The starting design was a nanobody, a single-domain antibody, set against a protein-tyrosine-phosphatase from Campylobacterales, one of the enzymes that remove phosphate from tyrosines. The structures described here are computed, and so are the outcomes: each is a predicted change in binding, and nothing was measured at the bench. Numbering runs sequentially along each chain, so it will not match standard antibody schemes.

Target sequence: MKSIIFVCLGNICRSSLAEGVANQRVKELGLNVKIESAGLSRYHNGEAPCALSQEIAKKHGLDISHQISQHTSEFDLGSFDLVVALDESNKKELLSMGLSNVKKLGDFGFGGKGVADLYYEPHKEEEVWEMVSVGVEKILEEMF
Starting nanobody: EVQLVESGGGLVQAGGSLRLSCVASGITISTNLMAWYRQPPGNERDWVATITRVLSYYADSVKGRFTVSRDNAKNTLYLQMNSLEPEDTATYYCWDDDRKIWGQGTLVTVSS

The predicted pose of the binder on its target:
């Protein structure tokens, strides 16, 4: 069974959304894939996804409200087939931990562009949705 | 035969404008994720812009100066380049990310 983990800073706006999109797509395609998400900071641990991410997911028929923010230390990141950073800062920190299989979500169609953090840029919700949904699709196409 | 063919490159003075075209044949590009890349002399290929069915995305170095667009009737991708700087000098390539196909490139030289 293949495994993917999405990692951003807080695990409430970006990687939580990516997890939900990936789980939905894996189910639609009938794939057997382990999907997780985590944050590089403990600040939001235990919190549900941010309101804007829940809203944009719901607009597209996806319920992510059940997710709980978790820190990367809850996982053995090296055991995943792919670790997906949401921006360059996330990628740099993951590489500094000794990981070798780190890609940015934006590497999949967007030239490595970072996914905007809706916590700080709430007006970019449609851009974030598109980058995440397209990026997840291309990741799954490449793995399978 | 599937091809992407770029045109519109040339020599232009700093501050000038050019419009690049990428004509697709053998495929329809209207719904594909299309991109422009550029390769400055002696350097690696850098991402410039991506256009999807819905939105356009830009590298920070070109945002506000370059505009990507497409004309579905002509099966053609465009890059409008305004306020050109010498640093924009490069060979510009059209890329179809869905099909993994490069164009042949068109050279843009911006003189100071």
């Amino acid at each position: 069974m293949k495994s993917i983990i999405f990692v951003c800073l807080g695990n409430i706006c970006r990687s939580s959304l990516a997890e939900g999109v990936a789980n939905q797509r894996v189910k639609e395609l009938g794939l057997n894939v382990k999907i997780e998400s985590a944050g590089l900071s403990r600040y939001h641990n235990g919190e549900a996804p941010c309101a804007l991410s829940q809203e944009i997911a719901k607009k597209h028929g996806l319920d992510i409200s059940h997710q709980i923010s978790q820190h990367t230390s809850e996982f053995d990141l090296g055991s995943f087939d792919l670790v997906v950073a949401l921006d360059e800062s996330n990628k740099k920190e993951l590489l500094s931990m000794g990981l070798s299989n780190v890609k940015k979500l934006g590497d999949f169609g967007f030239g490595g562009k970072g996914v905007a953090d809706l916590y700080y840029e709430p007006h970019k919700e449609e851009e974030v949705w598109e980058m995440v949904s397209v990026g997840v699709e291309k990741i799954l196409e490449e793995m399978f | 035969e599937v091809q992407l063919v770029e045109s519109g490159g040339g020599l232009v003075q700093a501050g000038g404008s050019l419009r690049l075209s990428c004509v697709a044949s053998g495929i329809t590009i209207s719904t594909n994720l299309m991109a422009w890349y550029r390769q400055p002399p002696g350097n690696e290929r850098d991402w410039v812009a991506t256009i999807t069915r819905v939105l356009s995305y830009y590298a920070d170095s070109v945002k506000g100066r370059f505009t990507v667009s497409r004309d579905n009737a002509k099966n053609t991708l465009y890059l409008q380049m305004n306020s050109l700087e010498p640093e924009d000098t490069a060979t510009y390539y059209c890329w179809d990310d869905d099909r993994k196909i490069w164009g042949q490139g068109t050279l843009v030289t911006v003189s100071s």

In the model, the nanobody sat across a target loop (G109, F110, G111, K113) and a nearby helix carrying E126, E127, E130, M131, V134 and K138. From the binder's CDR1, L33 lay against G109 and K138. Framework residue W47 covered F110, G111 and K113. In CDR2, T50 hydrogen-bonded to the backbone of G109 and rested on F110, T52 touched F110 and hydrogen-bonded to E130, L55 leaned on E127 and E130, and Y57 spanned both loop and helix. In CDR3, D97 and D98 formed salt bridges with K138. One blemish was binder K63, close to the like-charged K124 of the target.

The first variant was T50S + T52H + L55H, which altered three CDR2 residues in contact with F110, E127, E130 and the backbone of G109. Per the run, T50S + T52H + L55H appears to compromise predicted binding, so the start remained the current lead. S50 kept the hydrogen bond to G109 but lost F110. H52 and H55 both hydrogen-bonded to E130, with H52 also reaching V134 and H55 reaching E126, while Y57 lost its contact with E130. The new polar contacts probably did not repay the lost cover over F110.

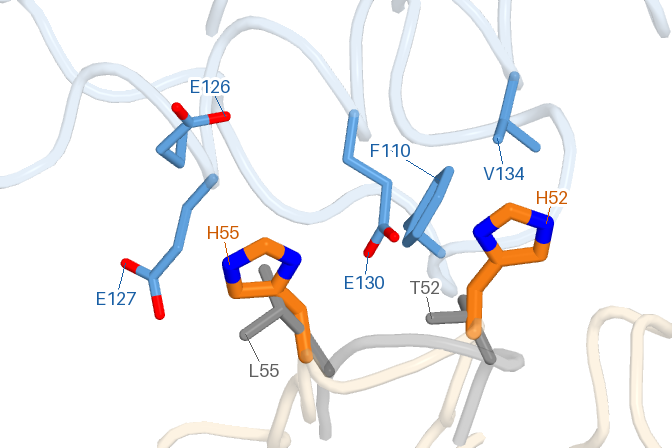
T52H and L55H in the binder, old side chains gray and new ones orange, with target residues F110, E126, E127, E130 and V134 in blue. These views use one predicted model apiece and draw its polar contacts as dashes; the discussion ignores those that don't recur across predictions.

L55W + D98N paired a larger aromatic at the helix-facing L55 with the loss of charge at D98, the partner of K138. The sequence containing L55W + D98N was predicted to bind the target much more loosely, and the current lead was kept. W55 still lay against E127 and E130, but N98 held no lasting contact. D60 gained a salt bridge with K113, and the backbones of Y57 and Y58 gained hydrogen bonds to E127 and K113, yet T52 lost F110 and Y57 lost E127 and E130. Giving up a negative charge opposite K138 is a plausible cause.

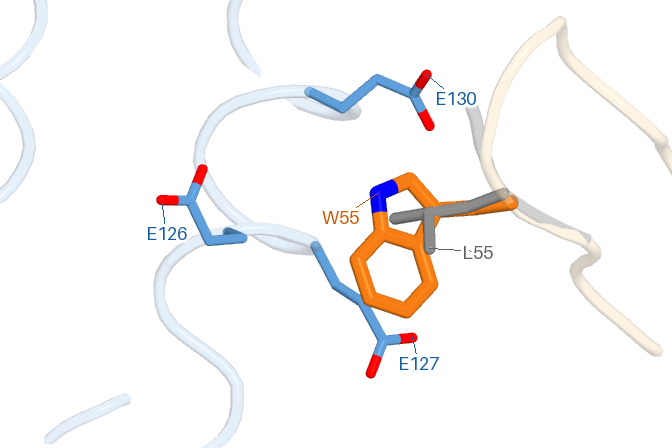
L55W in the binder beside target residues E126, E127 and E130.

L33N + T52M + Y57R changed the greasy CDR1 contact with G109 and K138, the threonine bonded to E130, and the tyrosine that touched F110, K113, E127, E130 and M131. It was the L33N + T52M + Y57R variant whose binding was assessed here, and that binding was predicted to be far weaker than the current lead's, which stood. The model gave no dependable placement, so the new contacts are unknown. One possible factor is the polar amide put in place of greasy L33.

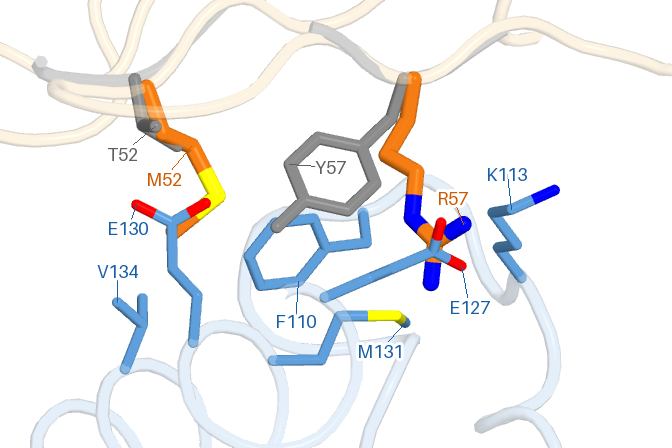
T52M and Y57R, with the variant laid onto the earlier design's pose, near target residues F110, K113, E127, E130, M131 and V134.

T52P + L55I + D97T touched three contacts at once: T52 with F110 and E130, L55 with E127 and E130, and D97 with K138. Per the run, T52P + L55I + D97T appears to compromise predicted binding badly, and it was set aside. The nanobody shifted on the target. P52 still met F110 and E130 but without the hydrogen bond, I55 moved to E126, and T97 only grazed K138. Threonine has no charge with which to hold that lysine, which may have contributed.

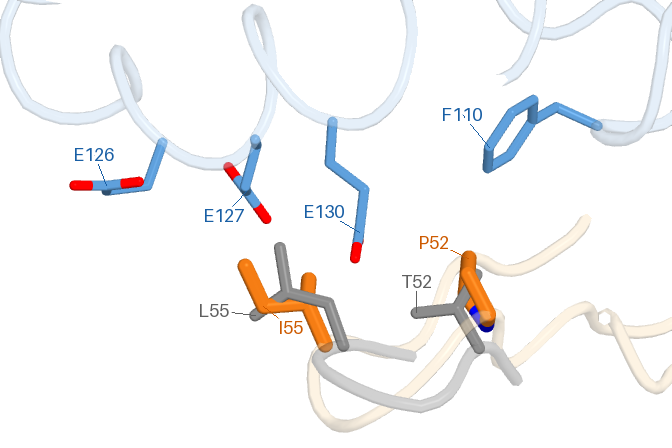
T52P and L55I in the binder beside target residues F110, E126, E127 and E130.

T52Y + D98Y placed tyrosines at the residue bonded to E130 and at one of the two aspartates paired with K138. The sequence containing T52Y + D98Y was predicted to bind the target much more loosely, so the current lead did not change. The modelled complex was too uncertain for contacts to be read. The loss of D98's charge opposite K138 may again have mattered, though T52Y cannot be ruled out.

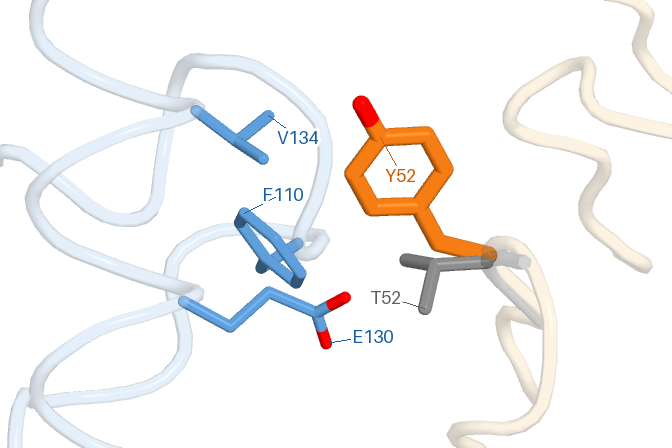
T52Y, with the variant laid onto the earlier design's pose, near target residues F110, E130 and V134.

L33A + L55Y + Y57W trimmed the side chain facing G109 and K138, put a tyrosine where L55 met E127 and E130, and enlarged the aromatic that bridged loop and helix. It was the L33A + L55Y + Y57W variant whose binding was assessed here, and that binding was predicted to be far weaker than that of the current lead, which was retained. No trustworthy arrangement emerged. Alanine is probably too small to fill the place of L33, but the three mutations cannot be separated.

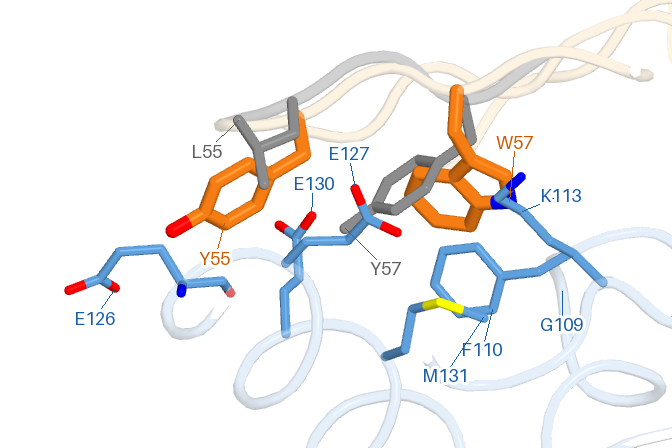
L55Y and Y57W, with the variant laid onto the earlier design's pose, near target residues G109, F110, K113, E126, E127, E130 and M131.

L33F + Y58V swapped the CDR1 leucine for a larger aromatic and replaced Y58, which only brushed K113, with a small greasy residue. Per the run, L33F + Y58V appears to compromise predicted binding severely, and the current lead carried on. The model could not place this variant reliably, and nothing in the contacts explains the size of the drop.

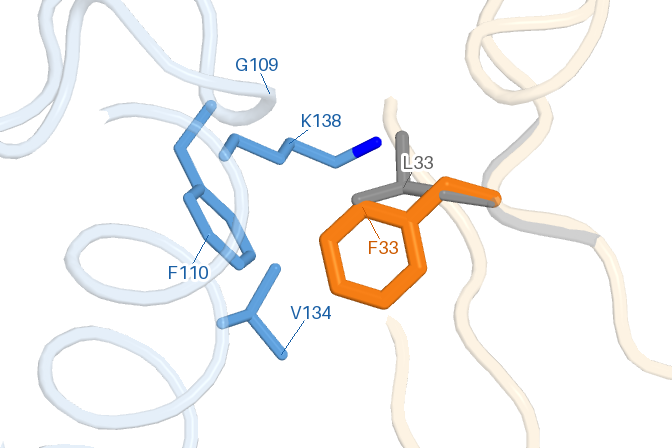
L33F, with the variant laid onto the earlier design's pose, near target residues G109, F110, V134 and K138.

V54I + L55F + D98E made three conservative-looking changes: V54 had merely grazed E130, L55 lay on E127 and E130, and D98 held K138. The sequence containing V54I + L55F + D98E was predicted to bind the target much more loosely, so it was not carried forward. F55 kept its old contacts and added E126, I54 was no closer than valine had been, and the backbone of Y58 gained a hydrogen bond to K113. E98, however, scarcely met K138. Glutamate has the same charge but a longer side chain, which may not have suited this spot.

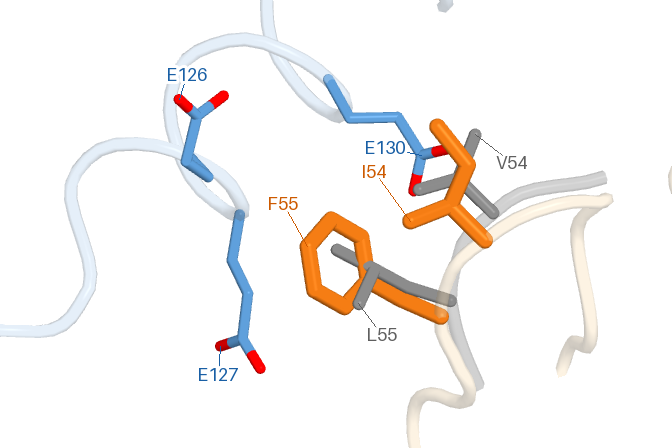
V54I and L55F in the binder beside target residues E126, E127 and E130.

L33Y + L55D + D98M put a polar aromatic in CDR1, a negative charge where L55 faced E127 and E130, and a neutral side chain where D98 had held K138. It was the L33Y + L55D + D98M variant whose binding was assessed here, and that binding was predicted to be far weaker than the current lead's, so the start was still the one to beat. The nanobody settled elsewhere: Y33 touched L40 and hydrogen-bonded to E93, D55 formed a salt bridge with K92, and M98 brushed R42. An aspartate facing the acidic helix would likely be repelled, which fits the move.

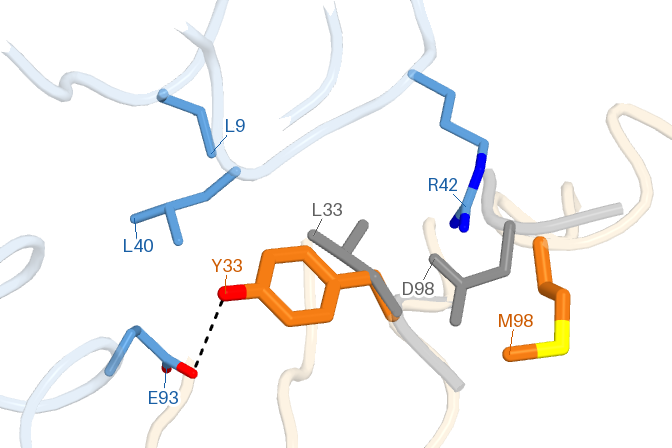
L33Y and D98M, with the old binder laid onto the new pose, near target residues L9, L40, R42 and E93.

T52N + L55M + D97G altered the threonine on F110 and E130, the leucine on E127 and E130, and the aspartate paired with K138. Per the run, T52N + L55M + D97G appears to compromise predicted binding strongly, leaving the current lead in place. The model settled on no clear pose. Glycine has no side chain to answer K138, a likely but unproven part of the loss.

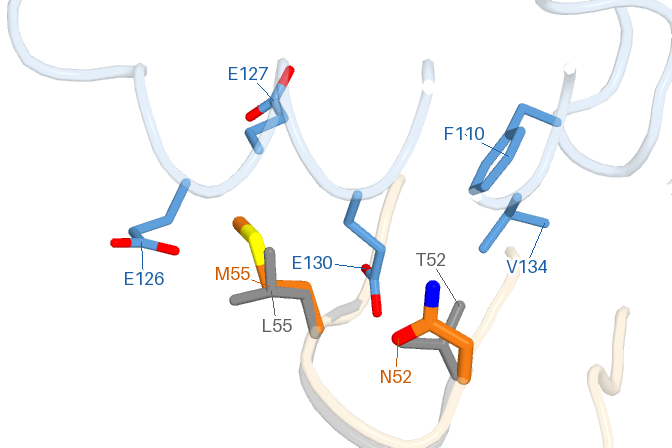
T52N and L55M, with the variant laid onto the earlier design's pose, near target residues F110, E126, E127, E130 and V134.

L55F + Y57F + Y58E enlarged the side chain on E127 and E130, removed the hydroxyl from Y57, which had hydrogen-bonded to E130, and put an acid at Y58, near K113. The sequence containing L55F + Y57F + Y58E was predicted to bind the target more tightly, and it became the current lead. F55 added E126, and F57 kept all of its packing without the hydrogen bond. The backbone of E58 bonded to K113, D60 formed a salt bridge with the same lysine, L33 reached V134, and V54 settled on E130. Added negative charge near K113 probably helped, though the mutations were not tested apart.

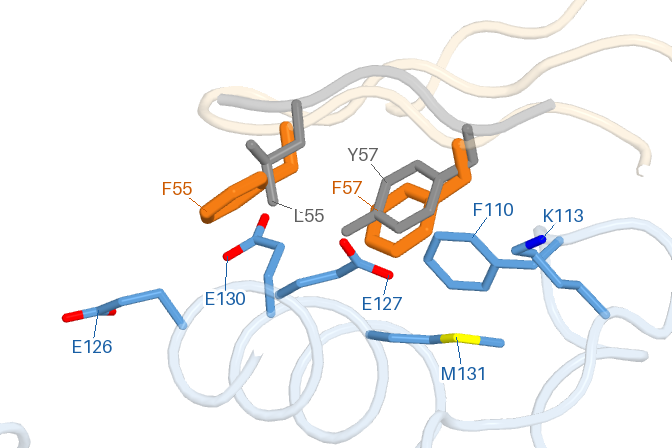
L55F and Y57F in the binder beside target residues F110, K113, E126, E127, E130 and M131.

R53S + D97Q + D98N, built on that new lead, removed an arginine that just reached E130 and neutralized both aspartates bridged to K138. It was the R53S + D97Q + D98N variant whose binding was assessed here, and that binding was predicted to be far weaker than that of the current lead, which was kept. The pose shifted, Q97 only skimmed K138, N98 had no stable partner, and L33 lost G109. S53 touched E130 as lightly as R53 had. Loss of both charges opposite K138 is the likeliest reason.

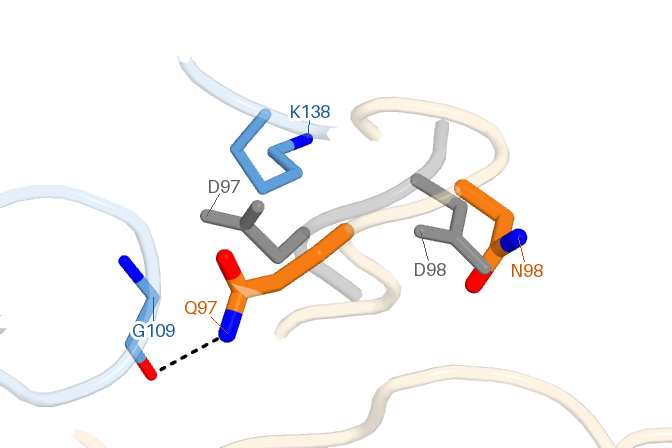
D97Q and D98N in the binder beside target residues G109 and K138.

T50F + T52S changed the two threonines that met F110, one bonded to the backbone of G109 and the other to E130. Per the run, T50F + T52S appears to compromise predicted binding heavily, and it was dropped. The model was unsure where this variant sat. Phenylalanine is much bulkier than threonine and cannot make its side-chain hydrogen bond to G109, a reasonable partial explanation.

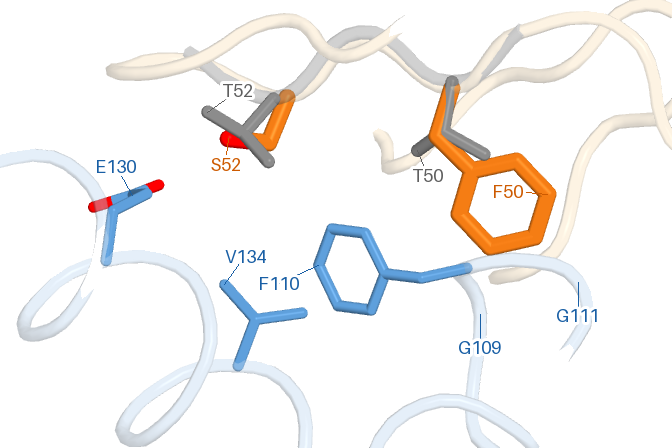
T50F and T52S, with the variant laid onto the earlier design's pose, near target residues G109, F110, G111, E130 and V134.

L33F + E58L enlarged the residue on G109, V134 and K138 and removed the acid near K113. The sequence containing L33F + E58L was predicted to bind the target much more loosely, so L33 and E58 both stayed. F33 kept its contacts and added F110, and the backbone of L58 still bonded to K113, but D98 lost its salt bridge with K138. That loss, together with the missing acid near K113, suggests weaker charge pairing.

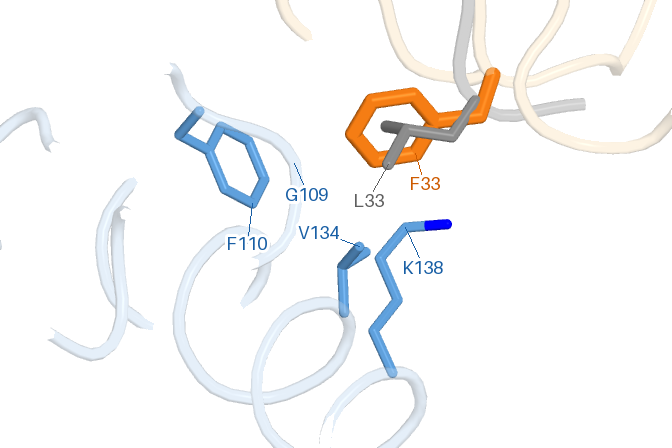
L33F in the binder beside target residues G109, F110, V134 and K138.

L33I + T50R made a subtle change of shape against G109, V134 and K138 and put a long, charged side chain where T50 bonded to G109 and touched F110. It was the L33I + T50R variant whose binding was assessed here, and that binding was predicted to be far weaker than the current lead's, which held. No pose could be relied on. Arginine's size and charge probably suit the space beside F110 poorly, though L33I may have contributed.

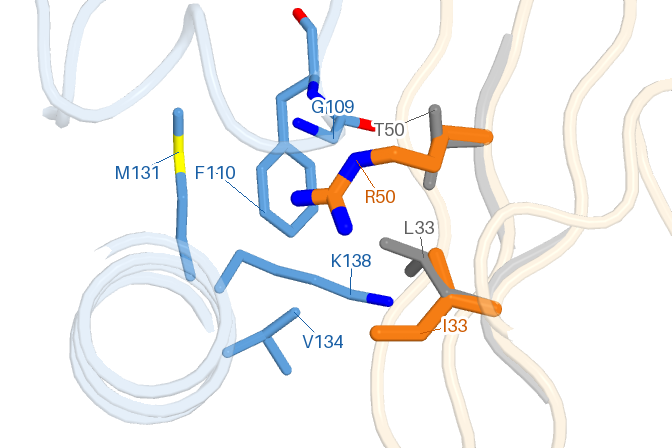
L33I and T50R, with the variant laid onto the earlier design's pose, near target residues G109, F110, M131, V134 and K138.

V54K + F55L put a positive charge at V54, which rested on E130, and returned position 55 from phenylalanine, which met E126, E127 and E130, to the original leucine. Per the run, V54K + F55L appears to boost predicted binding, and it became the current lead. K54 stayed on E130, while L55 kept E130 but gave up E126 and E127. A lysine beside this acidic stretch is a good match of charge, which may outweigh the smaller contact at 55.

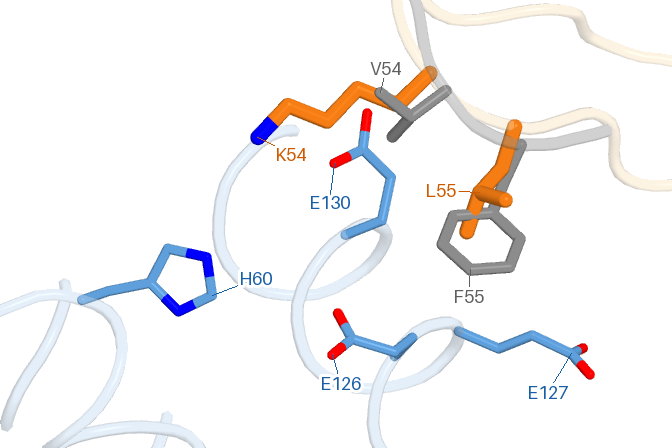
V54K and F55L in the binder beside target residues H60, E126, E127 and E130.

That V54K + F55L variant was the best design overall, with predicted binding far stronger than the start's. It differed from the start by V54K, Y57F and Y58E.

Final nanobody: EVQLVESGGGLVQAGGSLRLSCVASGITISTNLMAWYRQPPGNERDWVATITRKLSFEADSVKGRFTVSRDNAKNTLYLQMNSLEPEDTATYYCWDDDRKIWGQGTLVTVSS

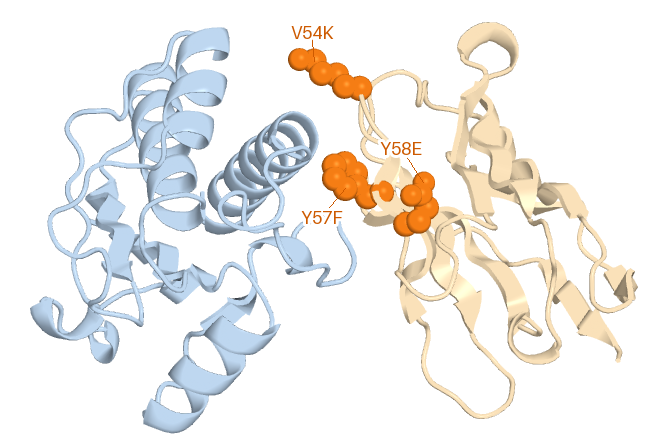
The whole final complex, target pale blue and binder pale orange, with the side chains that differ from the start shown as orange spheres.

This target offers a greasy loop centered on F110, an acidic helix face at E126, E127 and E130, and lysines at K113 and K138, and the predictions favor a binder that answers each in kind. Every variant carried at least two mutations, so these lessons are tendencies. Opposite K138, keep aspartate at both 97 and 98: every variant that changed either was predicted to do far worse, even the one with glutamate at 98. At 33, keep leucine, since asparagine, alanine, phenylalanine, tyrosine and isoleucine all appeared in far weaker variants. At 50 and 52, keep the threonines, which combine small size with hydrogen bonds to G109 and E130; no variant that replaced either was favored. At 57, a flat aromatic suits the span from F110 to M131, and phenylalanine served without tyrosine's hydroxyl. Near K113, acid at 58 looks useful alongside D60. Facing the acidic helix, lysine at 54 is favored, and 55 accepts leucine or phenylalanine, while aspartate there is best avoided. W47 was never varied and still covers F110, so it is sensible to leave it alone. K63, still close to K124, was also left untested.